# Side-chain swaps in a nanobody against a MazEF toxin

The target is the mRNA-degrading endonuclease toxin of a MazEF toxin-antitoxin module from Streptomycetaceae.

Target sequence: MTEIQRGSVWRVPTVGRDRTVLVVQHNAVIKHHPGGVACLIIQEVEDARDTLLTVVIEEPVRGAVMASDGHQFRPLRFEQGKCLGYLSAEDMERVNTALRAALDL

The binder is a nanobody (VHH) of 117 residues.

Starting sequence: QVQLQESGGGLVQAGGSLRLSCKASGITVSEYVMTWYRQAPGKERELVALIFPWGFIETVDSVKGRFTISRDNVQNTVYLEMNNLKPEDTAVYYCNALDLSTGVRYWGQGTQVTVSS

Residues are numbered sequentially along each chain, without an antibody numbering scheme. All structures and binding effects described here come from computation, and none has been measured.

The starting binder covers a largely hydrophobic site. From its CDR2 loop, W54 lies among target V24, A38, L40, G70, H71 and L99, with F56 alongside on target V24, Q25, H26 and L99. Binder L50 and F52, with L98, L100 and R105 of CDR3, meet the end of the target's C-terminal helix around A102 and L103. Each design is made from, and compared with, the best one so far, called the parent.

## G55N/R105Y

Against the parent, the G55N/R105Y design loses heavily on predicted affinity. In the parent, the backbone of binder G55 hydrogen-bonds to target Q25, and binder R105 bonds to the backbone of target L103. The variant cannot be placed reliably on the target. Asparagine may crowd the CDR2 turn, or tyrosine may fail to replace the arginine's bond, but the paired swaps cannot be separated.

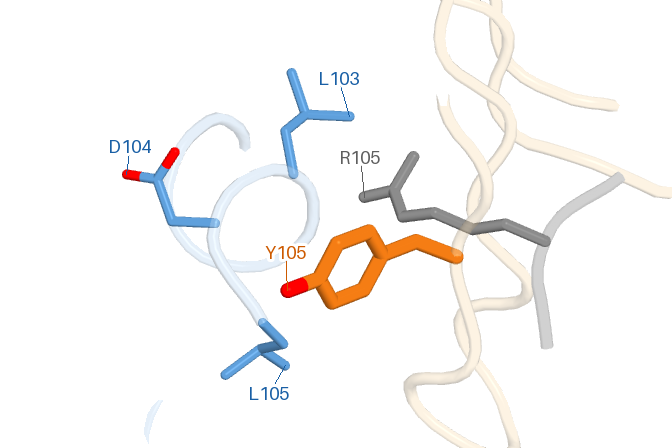
Binder R105Y beside target L103, D104 and L105, with the old side chain in gray, the new one in orange and target residues in blue. These views use one predicted model apiece and draw its polar contacts as dashes; the discussion ignores those that don't recur across predictions.

## E58D

The binder bearing E58D is predicted to engage the target more tightly than the parent does. At this CDR2 position, glutamate and aspartate both hydrogen-bond to target H26 and rest against it, so the contacts do not explain the gain. The shorter acid might give up less freedom on binding. E58D is carried forward.

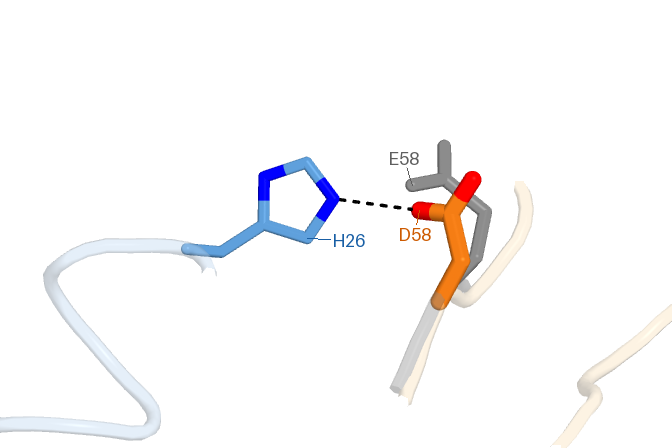
Binder E58D beside target H26.

## W54P

Carrying W54P, the nanobody is expected to be a far weaker binder than the parent. The parent's tryptophan touches target V24, A38, C39, L40, G70, H71 and L99, and hydrogen-bonds to the backbone of target A67. No dependable complex emerges with proline, which is probably too small to fill this pocket and may also distort the loop.

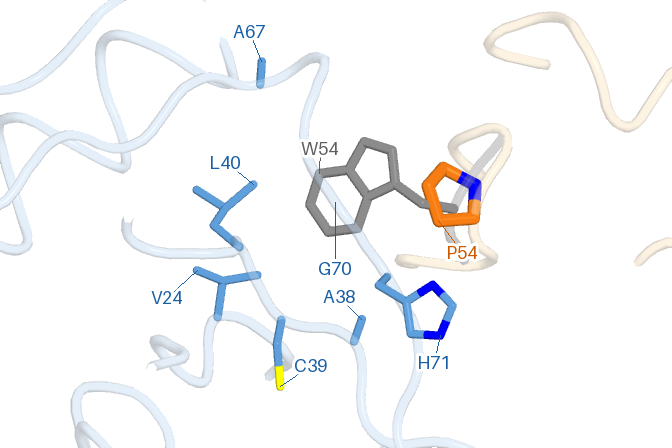
Binder W54P, laid onto the parent's pose, among target V24, A38, C39, L40, A67, G70 and H71.

## L50I

With L50I, the binder is predicted to bind less avidly. Both isomers contact target L103 from CDR2, but the variant loses the bond between binder W54 and the backbone of target A67. Isoleucine branches closer to the main chain and may nudge the loop out of position. The parent keeps L50.

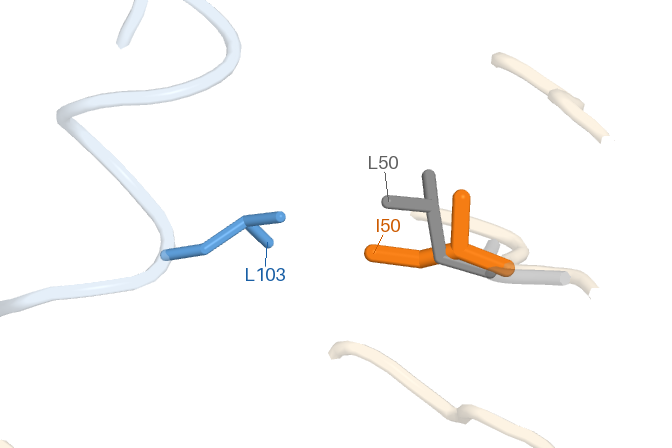
Binder L50I beside target L103.

## G103R

The binder is altered by G103R, and its modelled grip tightens. Glycine at this CDR3 position only grazes target L105. Arginine lies against that residue and hydrogen-bonds to the backbone of target A102, L103 and L105. The end of a helix exposes carbonyl oxygens, which plausibly suit a positively charged group with several hydrogen-bond donors.

Elsewhere, binder V33 gains contact with target L103 and framework L47 with target R100, while binder W54 loses its bond to target A67. That bond is therefore not a requirement for improvement. The parent now carries E58D/G103R.

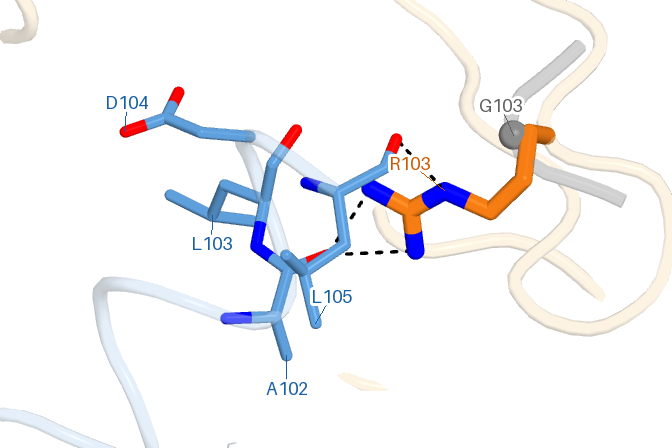
Binder G103R beside target A102, L103, D104 and L105.

## D58E/R103K

The binder with D58E/R103K underperforms the parent by a wide computed margin. In this parent, D58 forms a salt bridge with target R100 as well as its bond to target H26. Glutamate keeps the histidine bond but lacks the bridge. Lysine retains only the backbone bond to target A102, consistent with a single amine spanning fewer acceptors than a guanidinium group. Binder L47 also leaves target R100, and binder W54 leaves target H71. Either swap could account for much of the loss.

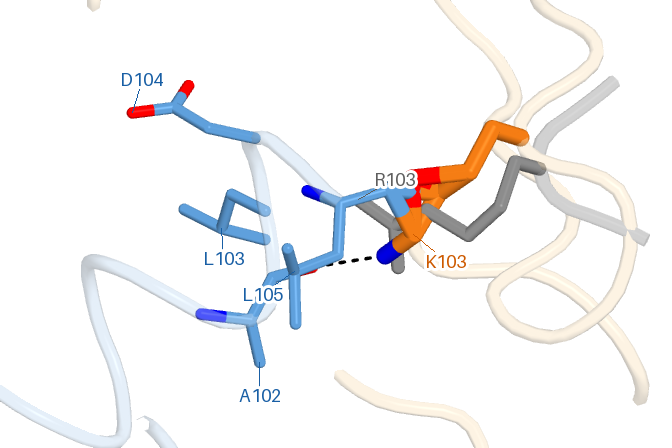
Binder R103K beside target A102, L103, D104 and L105.

## D58T

Against the parent, the D58T design loses on predicted affinity. Threonine still hydrogen-bonds to target H26, but being neutral it cannot form the salt bridge with target R100, and binder L47 loses touch with that arginine too. Taken with the glutamate designs, this suggests that position 58 benefits from both a negative charge and a short reach.

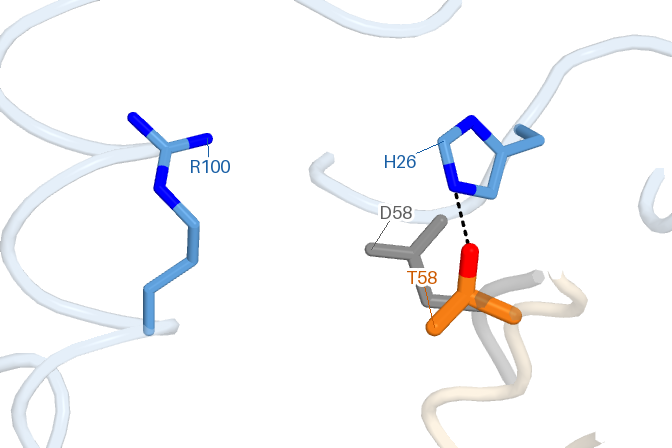
Binder D58T with target H26 and R100.

## F56R

The binder bearing F56R is predicted to engage the target far less tightly than the parent does. The phenyl ring sits against target V24, Q25 and L99, whereas the arginine variant has no well-defined binding position. Burying a charge on this mostly nonpolar patch is probably costly, as is giving up the ring.

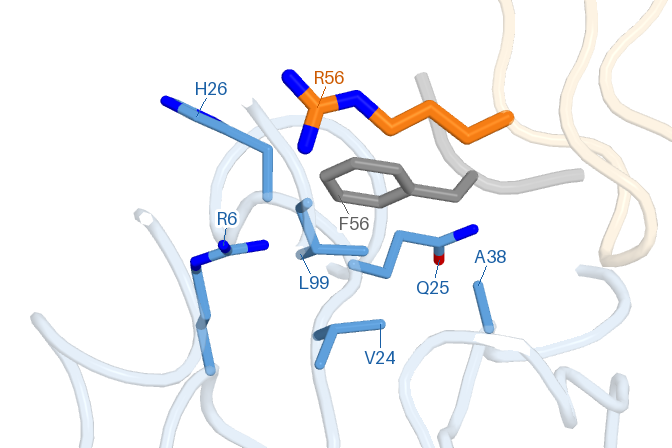
Binder F56R near target R6, V24, Q25, H26, A38 and L99.

## R103M/R105N

Carrying R103M/R105N, the nanobody is computed to be a much weaker binder than the parent. Both CDR3 arginines bond to the backbone at the target's C-terminus, and without them the binder adopts a different pose. Binder M103 lies against target R6 and H26, while binder N105 only brushes that histidine. The arginines appear to help orient the binder, though their separate shares are unresolved here.

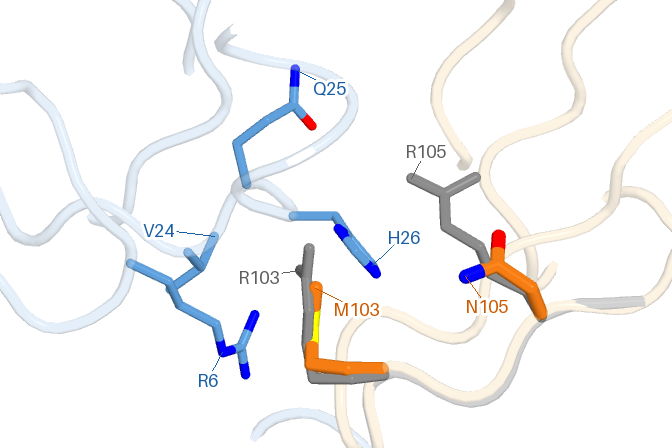
Binder R103M/R105N, with the parent laid onto the new pose, near target R6, V24, Q25 and H26.

## W54Q/G55H

With W54Q/G55H, the binder is expected to bind far less avidly. In the parent, W54 fills its pocket and makes a main-chain hydrogen bond to target Q72, while G55 lightly touches target Q25, A38 and Q72. The variant yields no trustworthy pose. Polar glutamine may suit the pocket poorly, and histidine may not fit where glycine does, but neither effect is isolated.

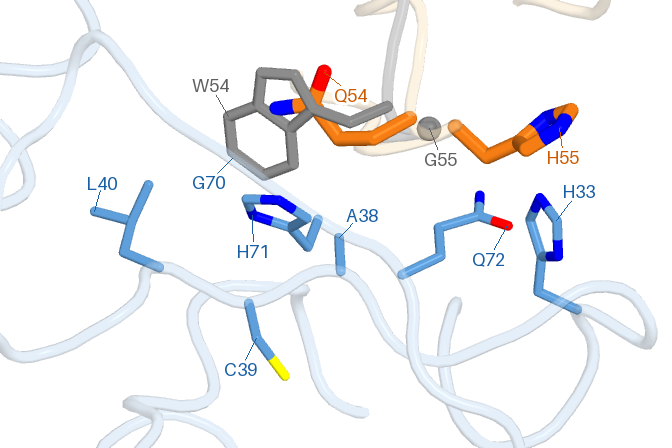
Binder W54Q/G55H, laid onto the parent's pose, among target H33, A38, C39, L40, G70, H71 and Q72.

## R105S

The binder is altered by R105S, and its predicted grip loosens sharply. The arginine's bond to the backbone of target L103 disappears, and serine makes no lasting contact in its place. Binder L47 and W54 also lose contact with target R100 and H71, respectively. Serine is presumably too short to reach the helix end, and binder R103 does not make up for it.

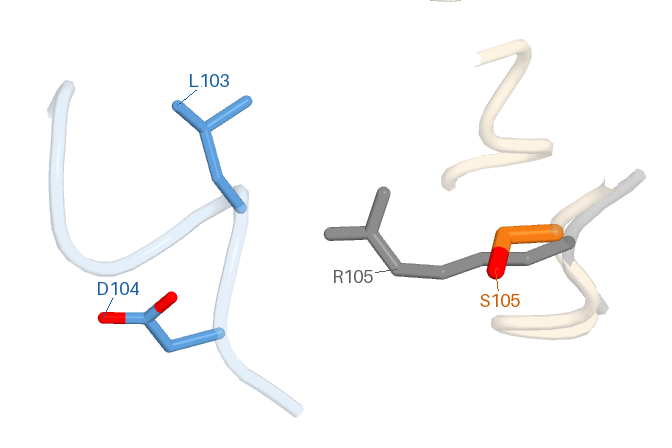
Binder R105S beside target L103 and D104.

## F56L

The binder with F56L falls far short of the parent in predicted binding. Leucine is hydrophobic, like the ring that covers target V24, Q25 and L99, yet no reliable pose is found. Nonpolar character alone seems insufficient, and the patch probably favors the broad, flat face of phenylalanine.

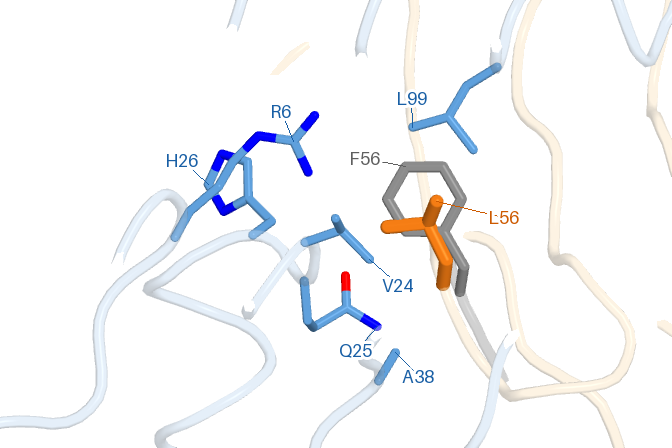
Binder F56L near target R6, V24, Q25, H26, A38 and L99.

## L50K

Against the parent, the L50K design loses greatly on computed affinity. Binder L50 rests on target L103, and with lysine the complex can no longer be modelled with confidence. A charge beside that leucine would probably be poorly solvated, which fits a larger penalty than the earlier change of shape to isoleucine.

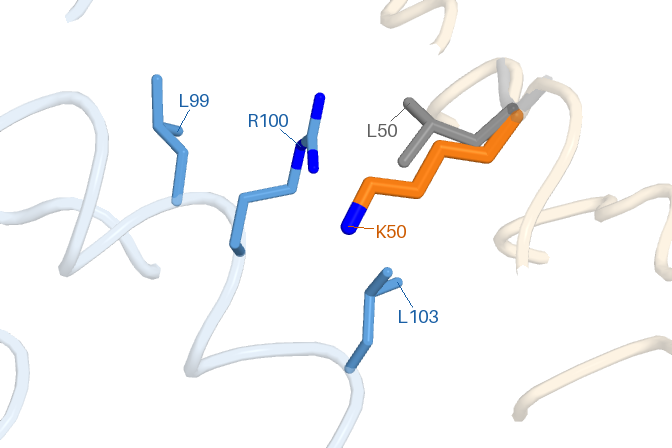
Binder L50K, laid onto the parent's pose, near target L99, R100 and L103.

## R103I

The binder bearing R103I is modelled to engage the target less tightly than the parent does. Isoleucine preserves contact with target L105, but its side chain cannot donate the arginine's hydrogen bonds. Binder V33 loses target L103, and although binder W54 regains its bond to target A67, this does not compensate. Arginine's advantage thus appears to lie in its polar tip.

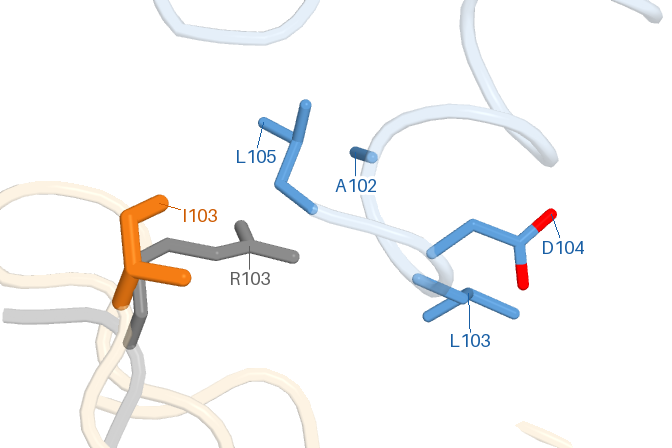
Binder R103I beside target A102, L103, D104 and L105.

## V33A/W54F

Carrying V33A/W54F, the nanobody is predicted to be a stronger binder than the parent. Phenylalanine touches the same pocket residues as tryptophan and keeps the main-chain bond to target Q72. In CDR1, alanine scarcely reaches target L103, against which valine was packed.

The surrounding interface shifts. Binder T35 now meets target L103, binder F52 reaches target L99, and the backbone of binder T59 bonds to target R100. Binder L47, L50 and I57 lose their respective contacts with target R100, L103 and V29. Less bulk may let the binder settle differently, although this design alone cannot say which swap is responsible. Both are carried forward.

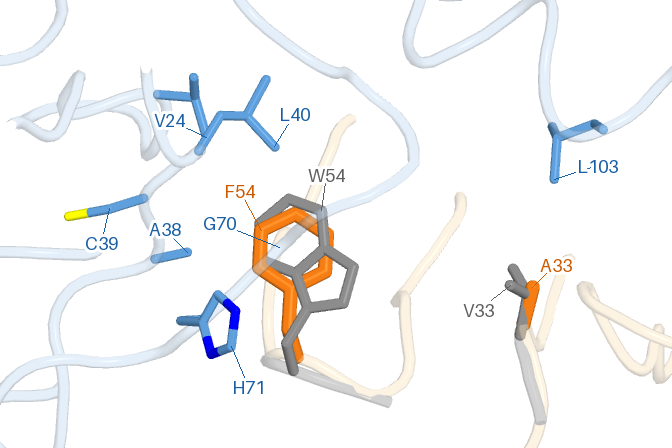
Binder V33A/W54F with target V24, A38, C39, L40, G70, H71 and L103.

## F54W

With F54W, the binder is expected to bind about as avidly as before. Tryptophan reproduces the pocket contacts and the bond to target Q72, although binder F52 and L100 lose contact with target A102. The pocket seems to accept either aromatic ring, which points to V33A as the likelier source of the preceding gain. The parent keeps F54.

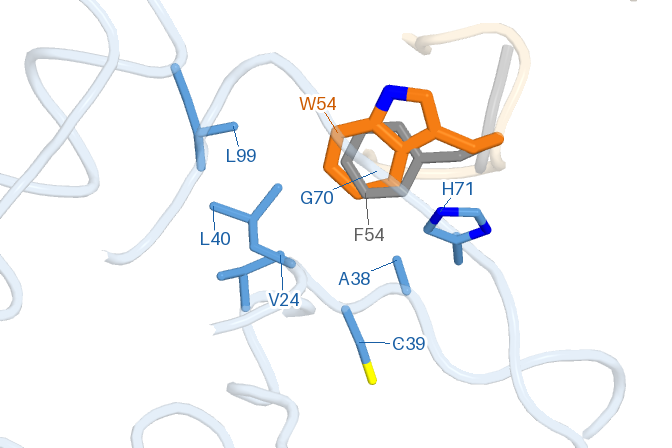
Binder F54W among target V24, A38, C39, L40, G70, H71 and L99.

## F56M

The binder is altered by F56M, and its computed grip is much loosened. Methionine reaches target V24 and L99 but misses Q25. Target L103 trades binder T35 and L47 for L50, and target A102 loses binder F52. New contacts from binder I57 to target V29 and from binder R103 to target D104 do not offset the loss. As with arginine and leucine, the missing aromatic ring is the simplest explanation, and F56 stays.

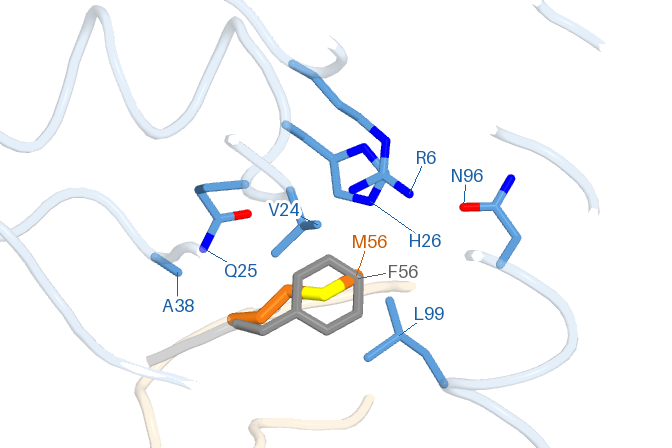
Binder F56M near target R6, V24, Q25, H26, A38, N96 and L99.

## V33A/W54F/E58D/G103R

The best design overall carries V33A/W54F/E58D/G103R. It is predicted to bind far better than the starting nanobody, and its interface is modelled with confidence.

Final sequence: QVQLQESGGGLVQAGGSLRLSCKASGITVSEYAMTWYRQAPGKERELVALIFPFGFIDTVDSVKGRFTISRDNVQNTVYLEMNNLKPEDTAVYYCNALDLSTRVRYWGQGTQVTVSS

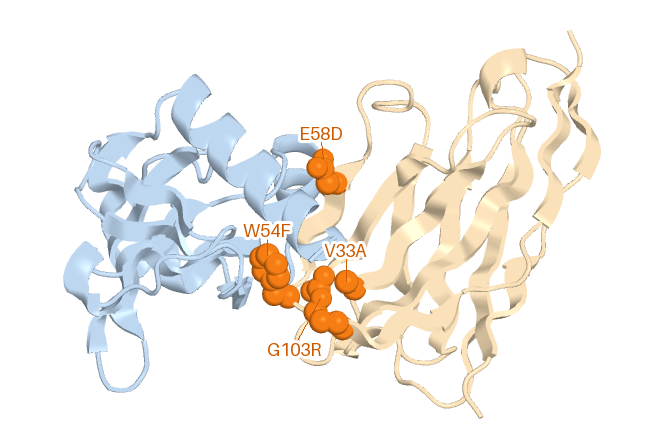
The whole final complex, with the target in pale blue, the binder in pale orange and side chains that differ from the start as orange spheres.

The predictions favor a binder that sets two aromatic CDR2 residues on the target's hydrophobic surface. Position 54 takes phenylalanine or tryptophan in the pocket around target A38, L40 and H71, while position 56 prefers phenylalanine over every alternative tried. Aspartate at 58 links target H26 and R100, and arginines at 103 and 105 hold the exposed backbone at the target's C-terminus. Binder T35, L47, F52 and L98 surround target L103, with a small alanine apparently preferred nearby at 33.

The same predictions argue against removing either ring, lengthening or neutralizing the acid at 58, or replacing either arginine. Leucine at 50 fares better than isoleucine and far better than lysine. Glycine at 55, whose backbone bonds to target Q25, is the cautious choice, although its replacements are tested only alongside other swaps.